# Reshaping a nanobody against a DprA winged helix domain

The target is a DprA winged helix domain-containing protein from Burkholderiales. The site poses a mixed chemical problem: broad tryptophan rings need covering, while nearby charges and loop backbone need polar partners. The binder is a nanobody, numbered sequentially along its chain rather than by antibody convention. Every structure and outcome here was computed, not measured.

Target sequence: MDAQSPSREVAAAAEVIRQHLLQHPQASDTAEGIQRWWVLPQLGEVSLQVVEAALALLETEGVIQRLQQAWAPTAYLAARPQGEGRRPTDH

Starting nanobody: QVQLVESGGGLVQVGGSLRLSCVVSGSIPSTYAIGWYRQAPGKRREMVADISSGGSTNYAGSVKGRFTISRDNAKKTSYLQMNNVKPEDTGVYYCRLHPYGAYWGQGTQVTVSS

Predicted structure:
């Protein structure tokens, strides 16, 4: 059952992206922008394929969502804040 | 929110020069990079040049030696100096601010004519 085990490189990129969104909740970019501006400063060069795999993993985990635009490349941004899958009560 | 306004586009003859400007306003992060992109008719958007908060530059191979990106942090403005323009430089030019790279403005049209 090997298709579900991300490489160390993919896991590291996913963690960098996760931390970036925690610190900058309004941040967004394309996969190439995330590679260049979010990942490169922390990990050095990783391939676009690694970044795309990390984004896919984070998407399945509900950390990020896609912004698909007919006139622009697909971008990625934070999904709604994680709770127990429902909105917490205000107090 | 951040706002980006591109200007300086227009008609320019092959071999000529043009300078584009990108003014950034609104809720700007303390450090940011600026990228210039373009979209030719019938083609996907492509990177042209970018400049880091510290001033390090990067260029697409098709524009190296002809275009120069710069920034003036006090004016929150980036400039794209386009020299020796070619017909393939025709397109709409956009700037983007990273980390807010999902947002695109209306851009500024550059048309290269003989």
């Amino acid at each position: 059952m090997d298709a579900q085990s991300p490489s160390r490189e993919v896991a590291a990129a996913a963690e960098v992206i996760r931390q970036h969104l925690l610190q900058h909740p309004q941040a967004s970019d394309t996969a190439e922008g995330i590679q260049r501006w979010w990942v490169l400063p922390q990990l050095g060069e990783v391939s676009l394929q690694v970044v795309e795999a990390a984004l896919a993993l984070l998407e399945t985990e509900g950390v990020i969502q896609r912004l698909q635009q007919a006139w622009a490349p697909t971008a990625y941004l934070a999904a709604r804040p994680q709770g127990e899958g429902r909105r917490p009560t205000d107090h | 929110q951040v706002q980006l306004v591109e200007s300086g586009g227009g008609l320019v003859q092959v071999g000529g020069s043009l300078r584009l400007s990108c003014v950034v306003s609104g809720s700007i992060p303390s450090t940011y990079a600026i990228g210039w992109y373009r979209q030719a008719p019938g083609k996907r958007r492509e990177m042209v040049a970018d400049i880091s908060s510290g001033g390090s530059t990067n260029y697409a191979g098709s524009v190296k030696g002809r275009f120069t990106i710069s920034r003036d942090n006090a004016k929150k403005t980036s400039y794209l100096q386009m020299n020796n323009v070619k017909p393939e430089d025709t397109g709409v030019y956009y700037c983007r601010l990273h980390p807010y790279g999902a947002y695109w403005g209306q851009g500024t049209q550059v048309t290269v004519s003989s």

At the start, the nanobody's Ala33, Asp50, Ser52 and His98 surrounded the target's helical Trp37. Its Asp50 and Arg96 formed salt bridges with target Arg36 and Asp29, respectively. CDR3 followed the target's Gln26–Ser28 loop, and framework residues met the target's Trp71–Pro73 loop. Each round was compared with the parent sequence, meaning the best design up to that point.

## Round 1: Y100V and A102L

Y100V with A102L made predicted binding weaker. In CDR3, Tyr100 had rested against target Gln26 and Ala27, and Ala102 against target Ser28. The variant had no reliable pose. Leucine may have crowded the loop, but the two substitutions could not be separated.

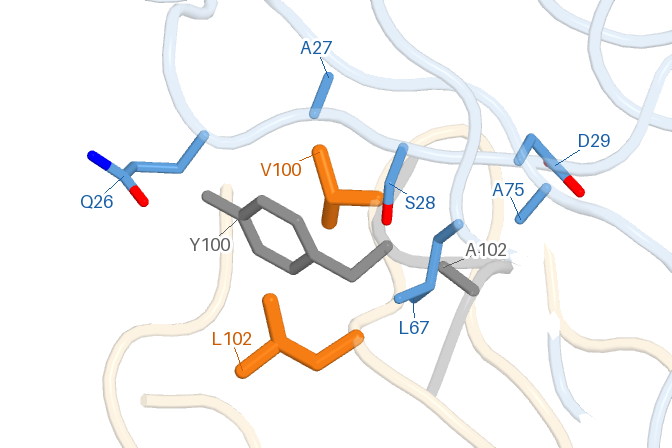
A102L and Y100V are overlaid on the parent's pose near target Gln26–Asp29, with old side chains gray, new ones orange and target residues blue. Throughout, dashed lines are the polar contacts of just the one model drawn; the text counts only contacts that most of the models share.

## Round 2: D50N and P99G

The D50N and P99G substitutions reduced predicted affinity, and the model could not place the binder with confidence. Asparagine removed the CDR2 charge that paired with target Arg36. Glycine may have loosened CDR3 where Pro99 had made a backbone hydrogen bond with target Ser28.

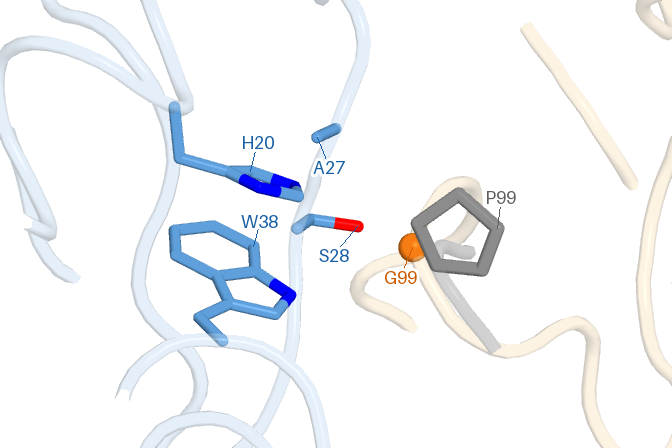
P99G is shown with target His20, Ala27, Ser28 and Trp38.

## Round 3: A33G, P99R and A102G

With A33G, P99R and A102G, modelled binding improved greatly. The pose shifted. Arg99 gave up proline's bond to target Ser28, bonded through its backbone to target His20, and lay against target Trp37 and Pro41. Gly33 in CDR1 only grazed target Trp37, and Gly102 made little contact with the Ser28 loop.

Framework Arg44 gained packing on target Trp71 and a hydrogen bond to the backbone of target Ala72, while the binder's Tyr100 left target Gln26 and Ala27. Smaller side chains and a freer backbone may together have let the binder settle differently. All three substitutions entered the parent sequence.

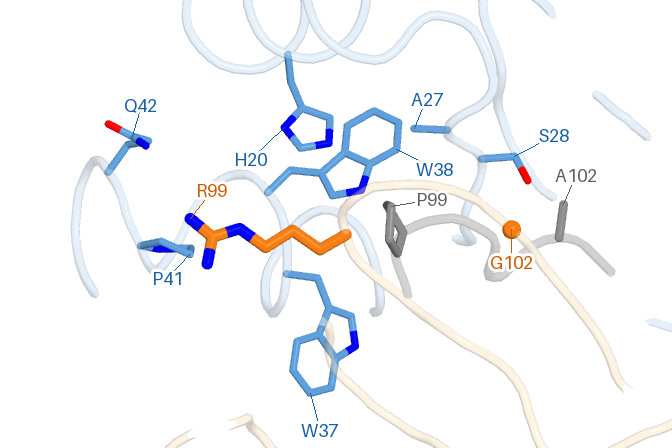
P99R and A102G are shown with target His20, Ser28, Trp37 and Pro41.

## Round 4: Y100V and G101S

Per the model, Y100V with G101S probably enhanced recognition of the target. Val100 packed against target His24 as tyrosine now did, suggesting that a compact hydrophobic group sufficed. Ser101, like glycine, only brushed the target's loop.

The binder's Arg99 traded packing on target Pro41 for packing on His20 and a hydrogen bond to the Trp37 backbone, while its Arg96 lost some contact with target Ser28 and Asp29. Both substitutions were carried forward. Y100V had fared differently in round 1, with another partner and parent.

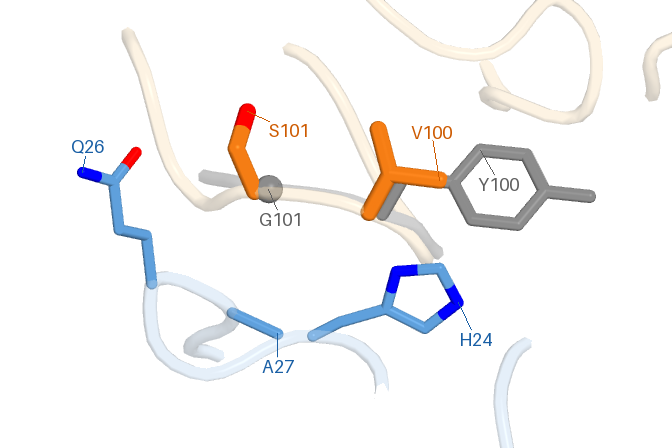
Y100V and G101S are shown with target His24, Gln26 and Ala27.

## Round 5: D50T, T57G and R99T

The binder bearing D50T, T57G and R99T was predicted to hold the target far less well than its parent, with no dependable pose. Threonines could replace neither Asp50's charge beside target Arg36 nor Arg99's reach to target Trp37. Thr57 in CDR2 had been marginal, so those losses seemed the likelier causes.

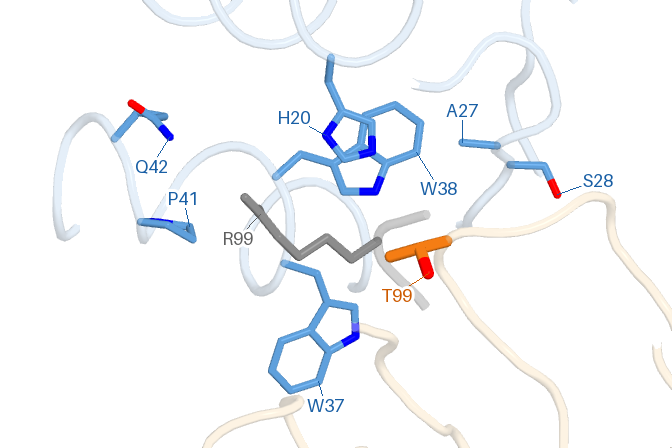
R99T is shown with target His20, Trp37 and Trp38.

## Round 6: I34V, S52T and G102V

I34V, S52T and G102V were together about neutral for predicted binding. Val34 in CDR1 remained peripheral, and Thr52 in CDR2 leaned on target Trp37 as serine had. Val102 added a backbone hydrogen bond with target Gln26, but the binder's Arg99 and Val100 lost their packing on target His20 and His24, among other exchanges. Gains and losses apparently balanced, and the parent stayed.

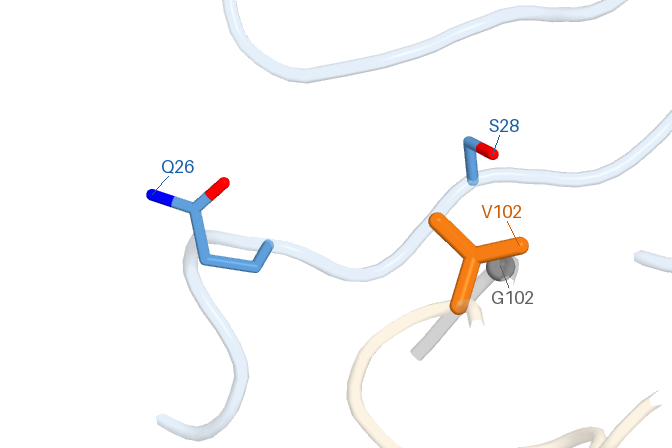
G102V is shown with target Gln26 and Ser28.

## Round 7: S101Y and G102I

S101Y with G102I made computed binding much weaker. Ser101 and Gly102 had skimmed target Gln26–Ser28, and their replacements yielded no credible complex. Two bulky neighbours may have been too much for this stretch of CDR3.

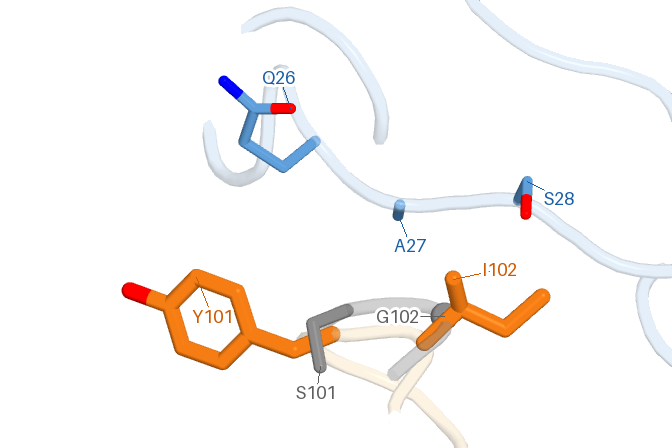
G102I and S101Y are shown with target Gln26, Ala27 and Ser28.

## Round 8: I34L and I51H

The I34L and I51H substitutions sharply reduced predicted affinity and left the pose uncertain. Both isoleucines had scarcely reached target Trp37, so contacts did not explain the loss. They may instead have supported CDR1 and CDR2 from within the nanobody.

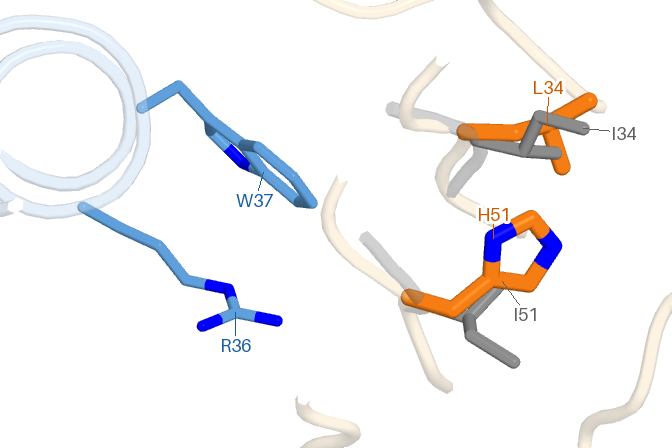
I51H and I34L are overlaid on the parent's pose near target Arg36 and Trp37.

## Round 9: I51L and S52T

With I51L and S52T, modelled binding suffered badly, and no trustworthy pose emerged. Thr52 had been accommodated against target Trp37 in round 6. Suspicion therefore fell on Leu51, whose different branching might have disturbed CDR2.

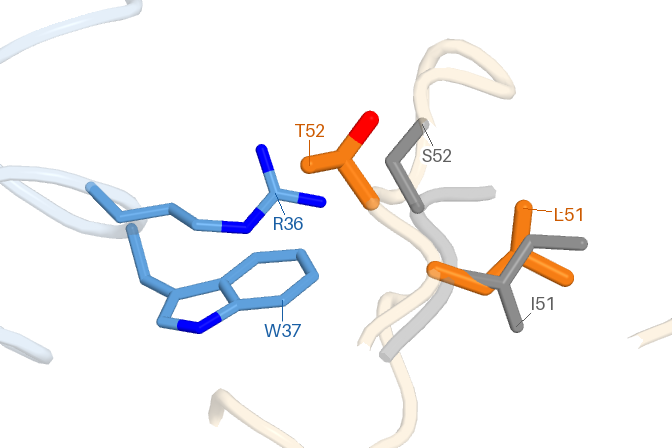
S52T and I51L are overlaid on the parent's pose near target Arg36 and Trp37.

## Round 10: N58S and G102S

Per the model, N58S with G102S probably impaired recognition severely. Asn58 in CDR2 had lain just within reach of target Arg36, and Gly102 of the Gln26–Ser28 loop. Such faint contacts did not account for the variant's lack of a reliable pose.

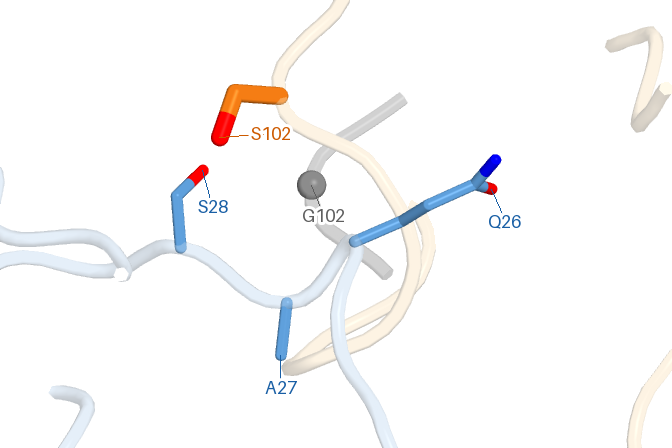
G102S is overlaid on the parent's pose near target Gln26, Ala27 and Ser28.

## Round 11: I51R, R99Q and Y103N

The binder bearing I51R, R99Q and Y103N was expected to bind far worse than its parent and could not be placed reliably. Glutamine shortened and neutralised the side chain spanning target His20 and Trp37, and position 51 took a charge where it may be buried. Tyr103 in CDR3 had only brushed target Gln26.

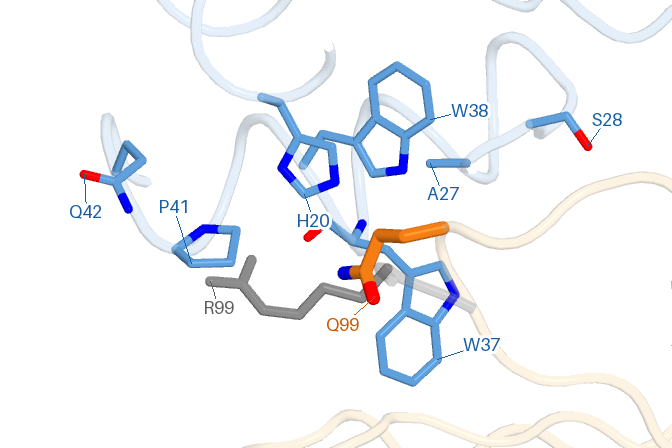
R99Q is overlaid on the parent's pose near target His20, Trp37 and Trp38.

## Round 12: G33M and D50K

G33M with D50K was strongly unfavorable for predicted binding, giving no convincing complex. Lysine put a positive charge where aspartate had paired with target Arg36, inviting repulsion. Methionine may also have crowded target Trp37, which glycine had hardly touched.

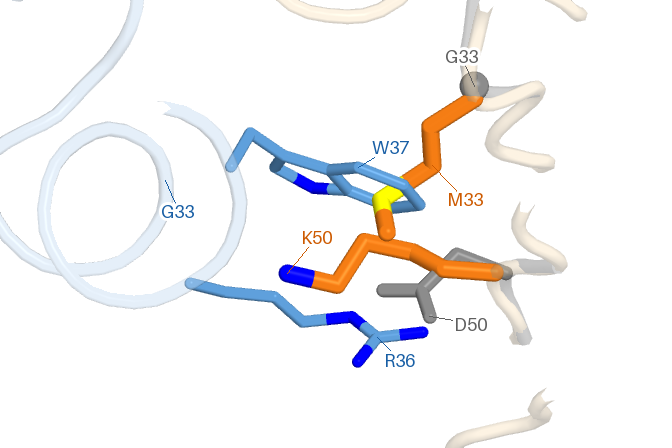
The binder's D50K and G33M are overlaid on the parent's pose near the target's own Gly33, Arg36 and Trp37.

## Round 13: D50K and R96H

D50K with R96H made modelled binding far weaker, without a dependable pose. Both salt bridges were at stake: Lys50 faced a like charge in target Arg36, and the shorter, mostly neutral His96 was a poor substitute for arginine opposite target Asp29.

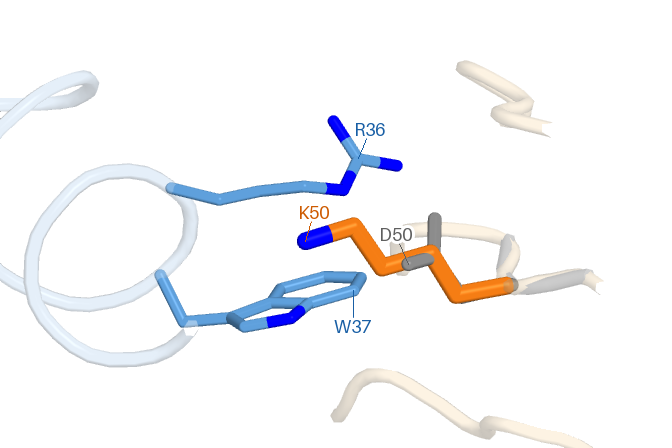
D50K is overlaid on the parent's pose near target Arg36 and Trp37.

## Round 14: D50E, S52R and S101R

The D50E, S52R and S101R substitutions greatly reduced predicted affinity and left the binder's placement unresolved. Glutamate kept the charge but lengthened the side chain facing target Arg36. Arginines replaced small serines beside target Trp37 and the Gln26–Ser28 loop. Crowding was plausible at any of these positions.

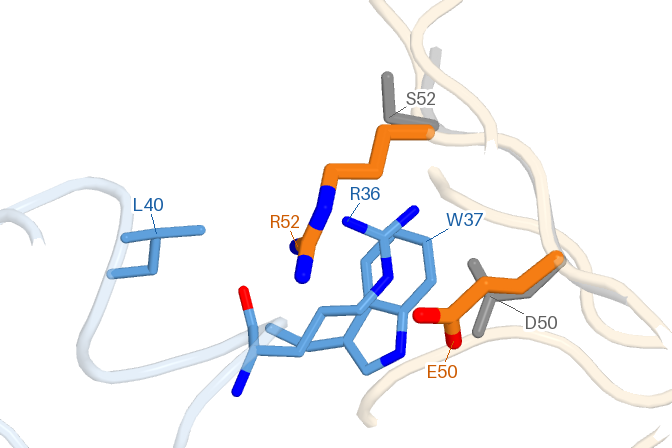
S52R and D50E are overlaid on the parent's pose near target Arg36, Trp37 and Leu40.

## Round 15: R99P and V100F

With R99P and V100F, computed binding suffered greatly. A pose remained: Pro99 packed on target His20 and Trp37 and hydrogen-bonded through its backbone to His20 and Trp38, while Phe100 kept valine's contact with target His24. However, Arg99's bond to the target's Trp37 backbone disappeared, as did framework Arg45's packing on target Trp71. These losses may have contributed, though they did not clearly explain so large a drop.

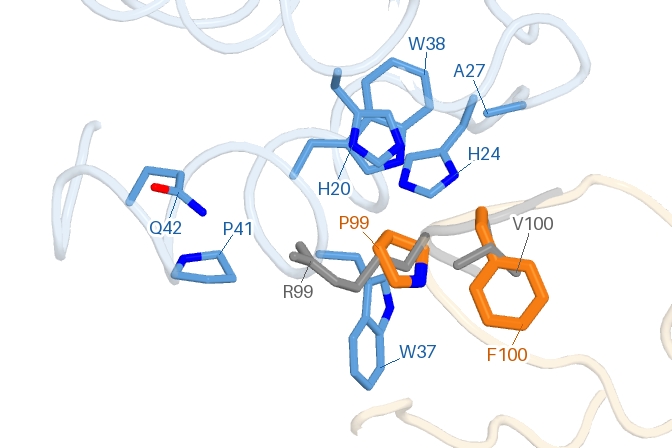
R99P and V100F are shown with target His20, His24, Trp37 and Trp38.

## Round 16: G33A, R99G and G102F

Per the model, G33A, R99G and G102F probably impaired recognition heavily, with no credible pose. Ala33 restored the starting residue beside target Trp37. Gly99 removed the side chain that had met target His20 and Trp37, and Phe102 brought a large ring to the Gln26–Ser28 loop. These latter changes seemed the more disruptive.

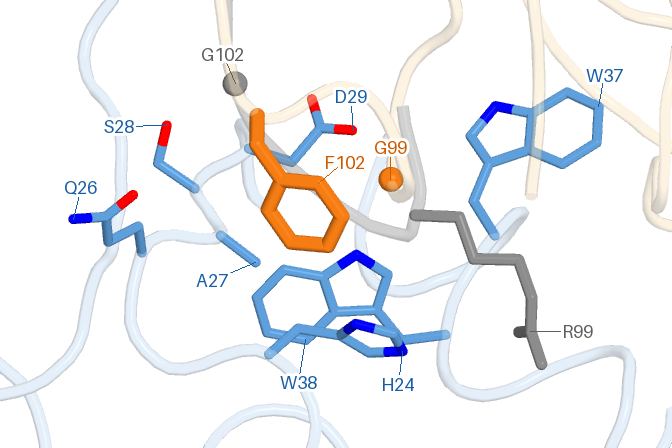
R99G and G102F are shown with target His24, Gln26–Asp29, Trp37 and Trp38.

## Round 17: I51L and S52G

The binder bearing I51L and S52G was predicted to bind much worse than its parent and had no reliable pose. Glycine removed the side chain that rested on target Trp37. Leu51 had now fared badly with two different neighbours, supporting, without proving, a structural role for the barely contacting isoleucine.

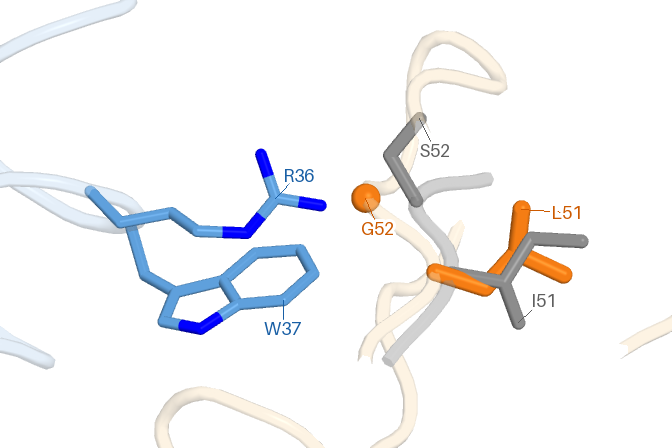
S52G and I51L are overlaid on the parent's pose near target Arg36 and Trp37.

## The resulting nanobody

The best design came from round 4 and carried A33G, P99R, Y100V, G101S and A102G. Its interface was modelled with confidence, and its predicted binding far exceeded that of the start.

Final sequence: QVQLVESGGGLVQVGGSLRLSCVVSGSIPSTYGIGWYRQAPGKRREMVADISSGGSTNYAGSVKGRFTISRDNAKKTSYLQMNNVKPEDTGVYYCRLHRVSGYWGQGTQVTVSS

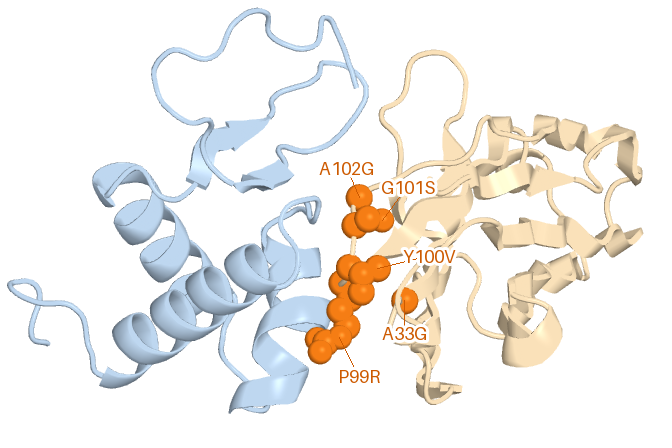
The final complex is shown with the target pale blue, the binder pale orange and the side chains that differ from the start as orange spheres.

## What this target wants from a binder

The predictions favored complementary charges: the binder's Asp50 opposite target Arg36, and its Arg96 opposite target Asp29. They favored a small side chain at binder position 52 against target Trp37, with His98 packing on that ring and hydrogen-bonding to it and to Asp29. In CDR3, the long Arg99 linked target His20 to the Trp37 backbone, and compact, hydrophobic Val100 met target His24. Framework Arg44 and Arg45 held the target's Trp71–Ala72 loop through packing and backbone hydrogen bonds.

The predictions also favored small residues at binder positions 33, 101 and 102, although valine at 102 was tolerated in one combination. They argued against replacing Asp50 or Arg99, adding bulk beside the target's Gln26–Ser28 loop, or altering Ile51 despite its slight contact. Because substitutions always came in groups, these preferences remain inferences about individual positions.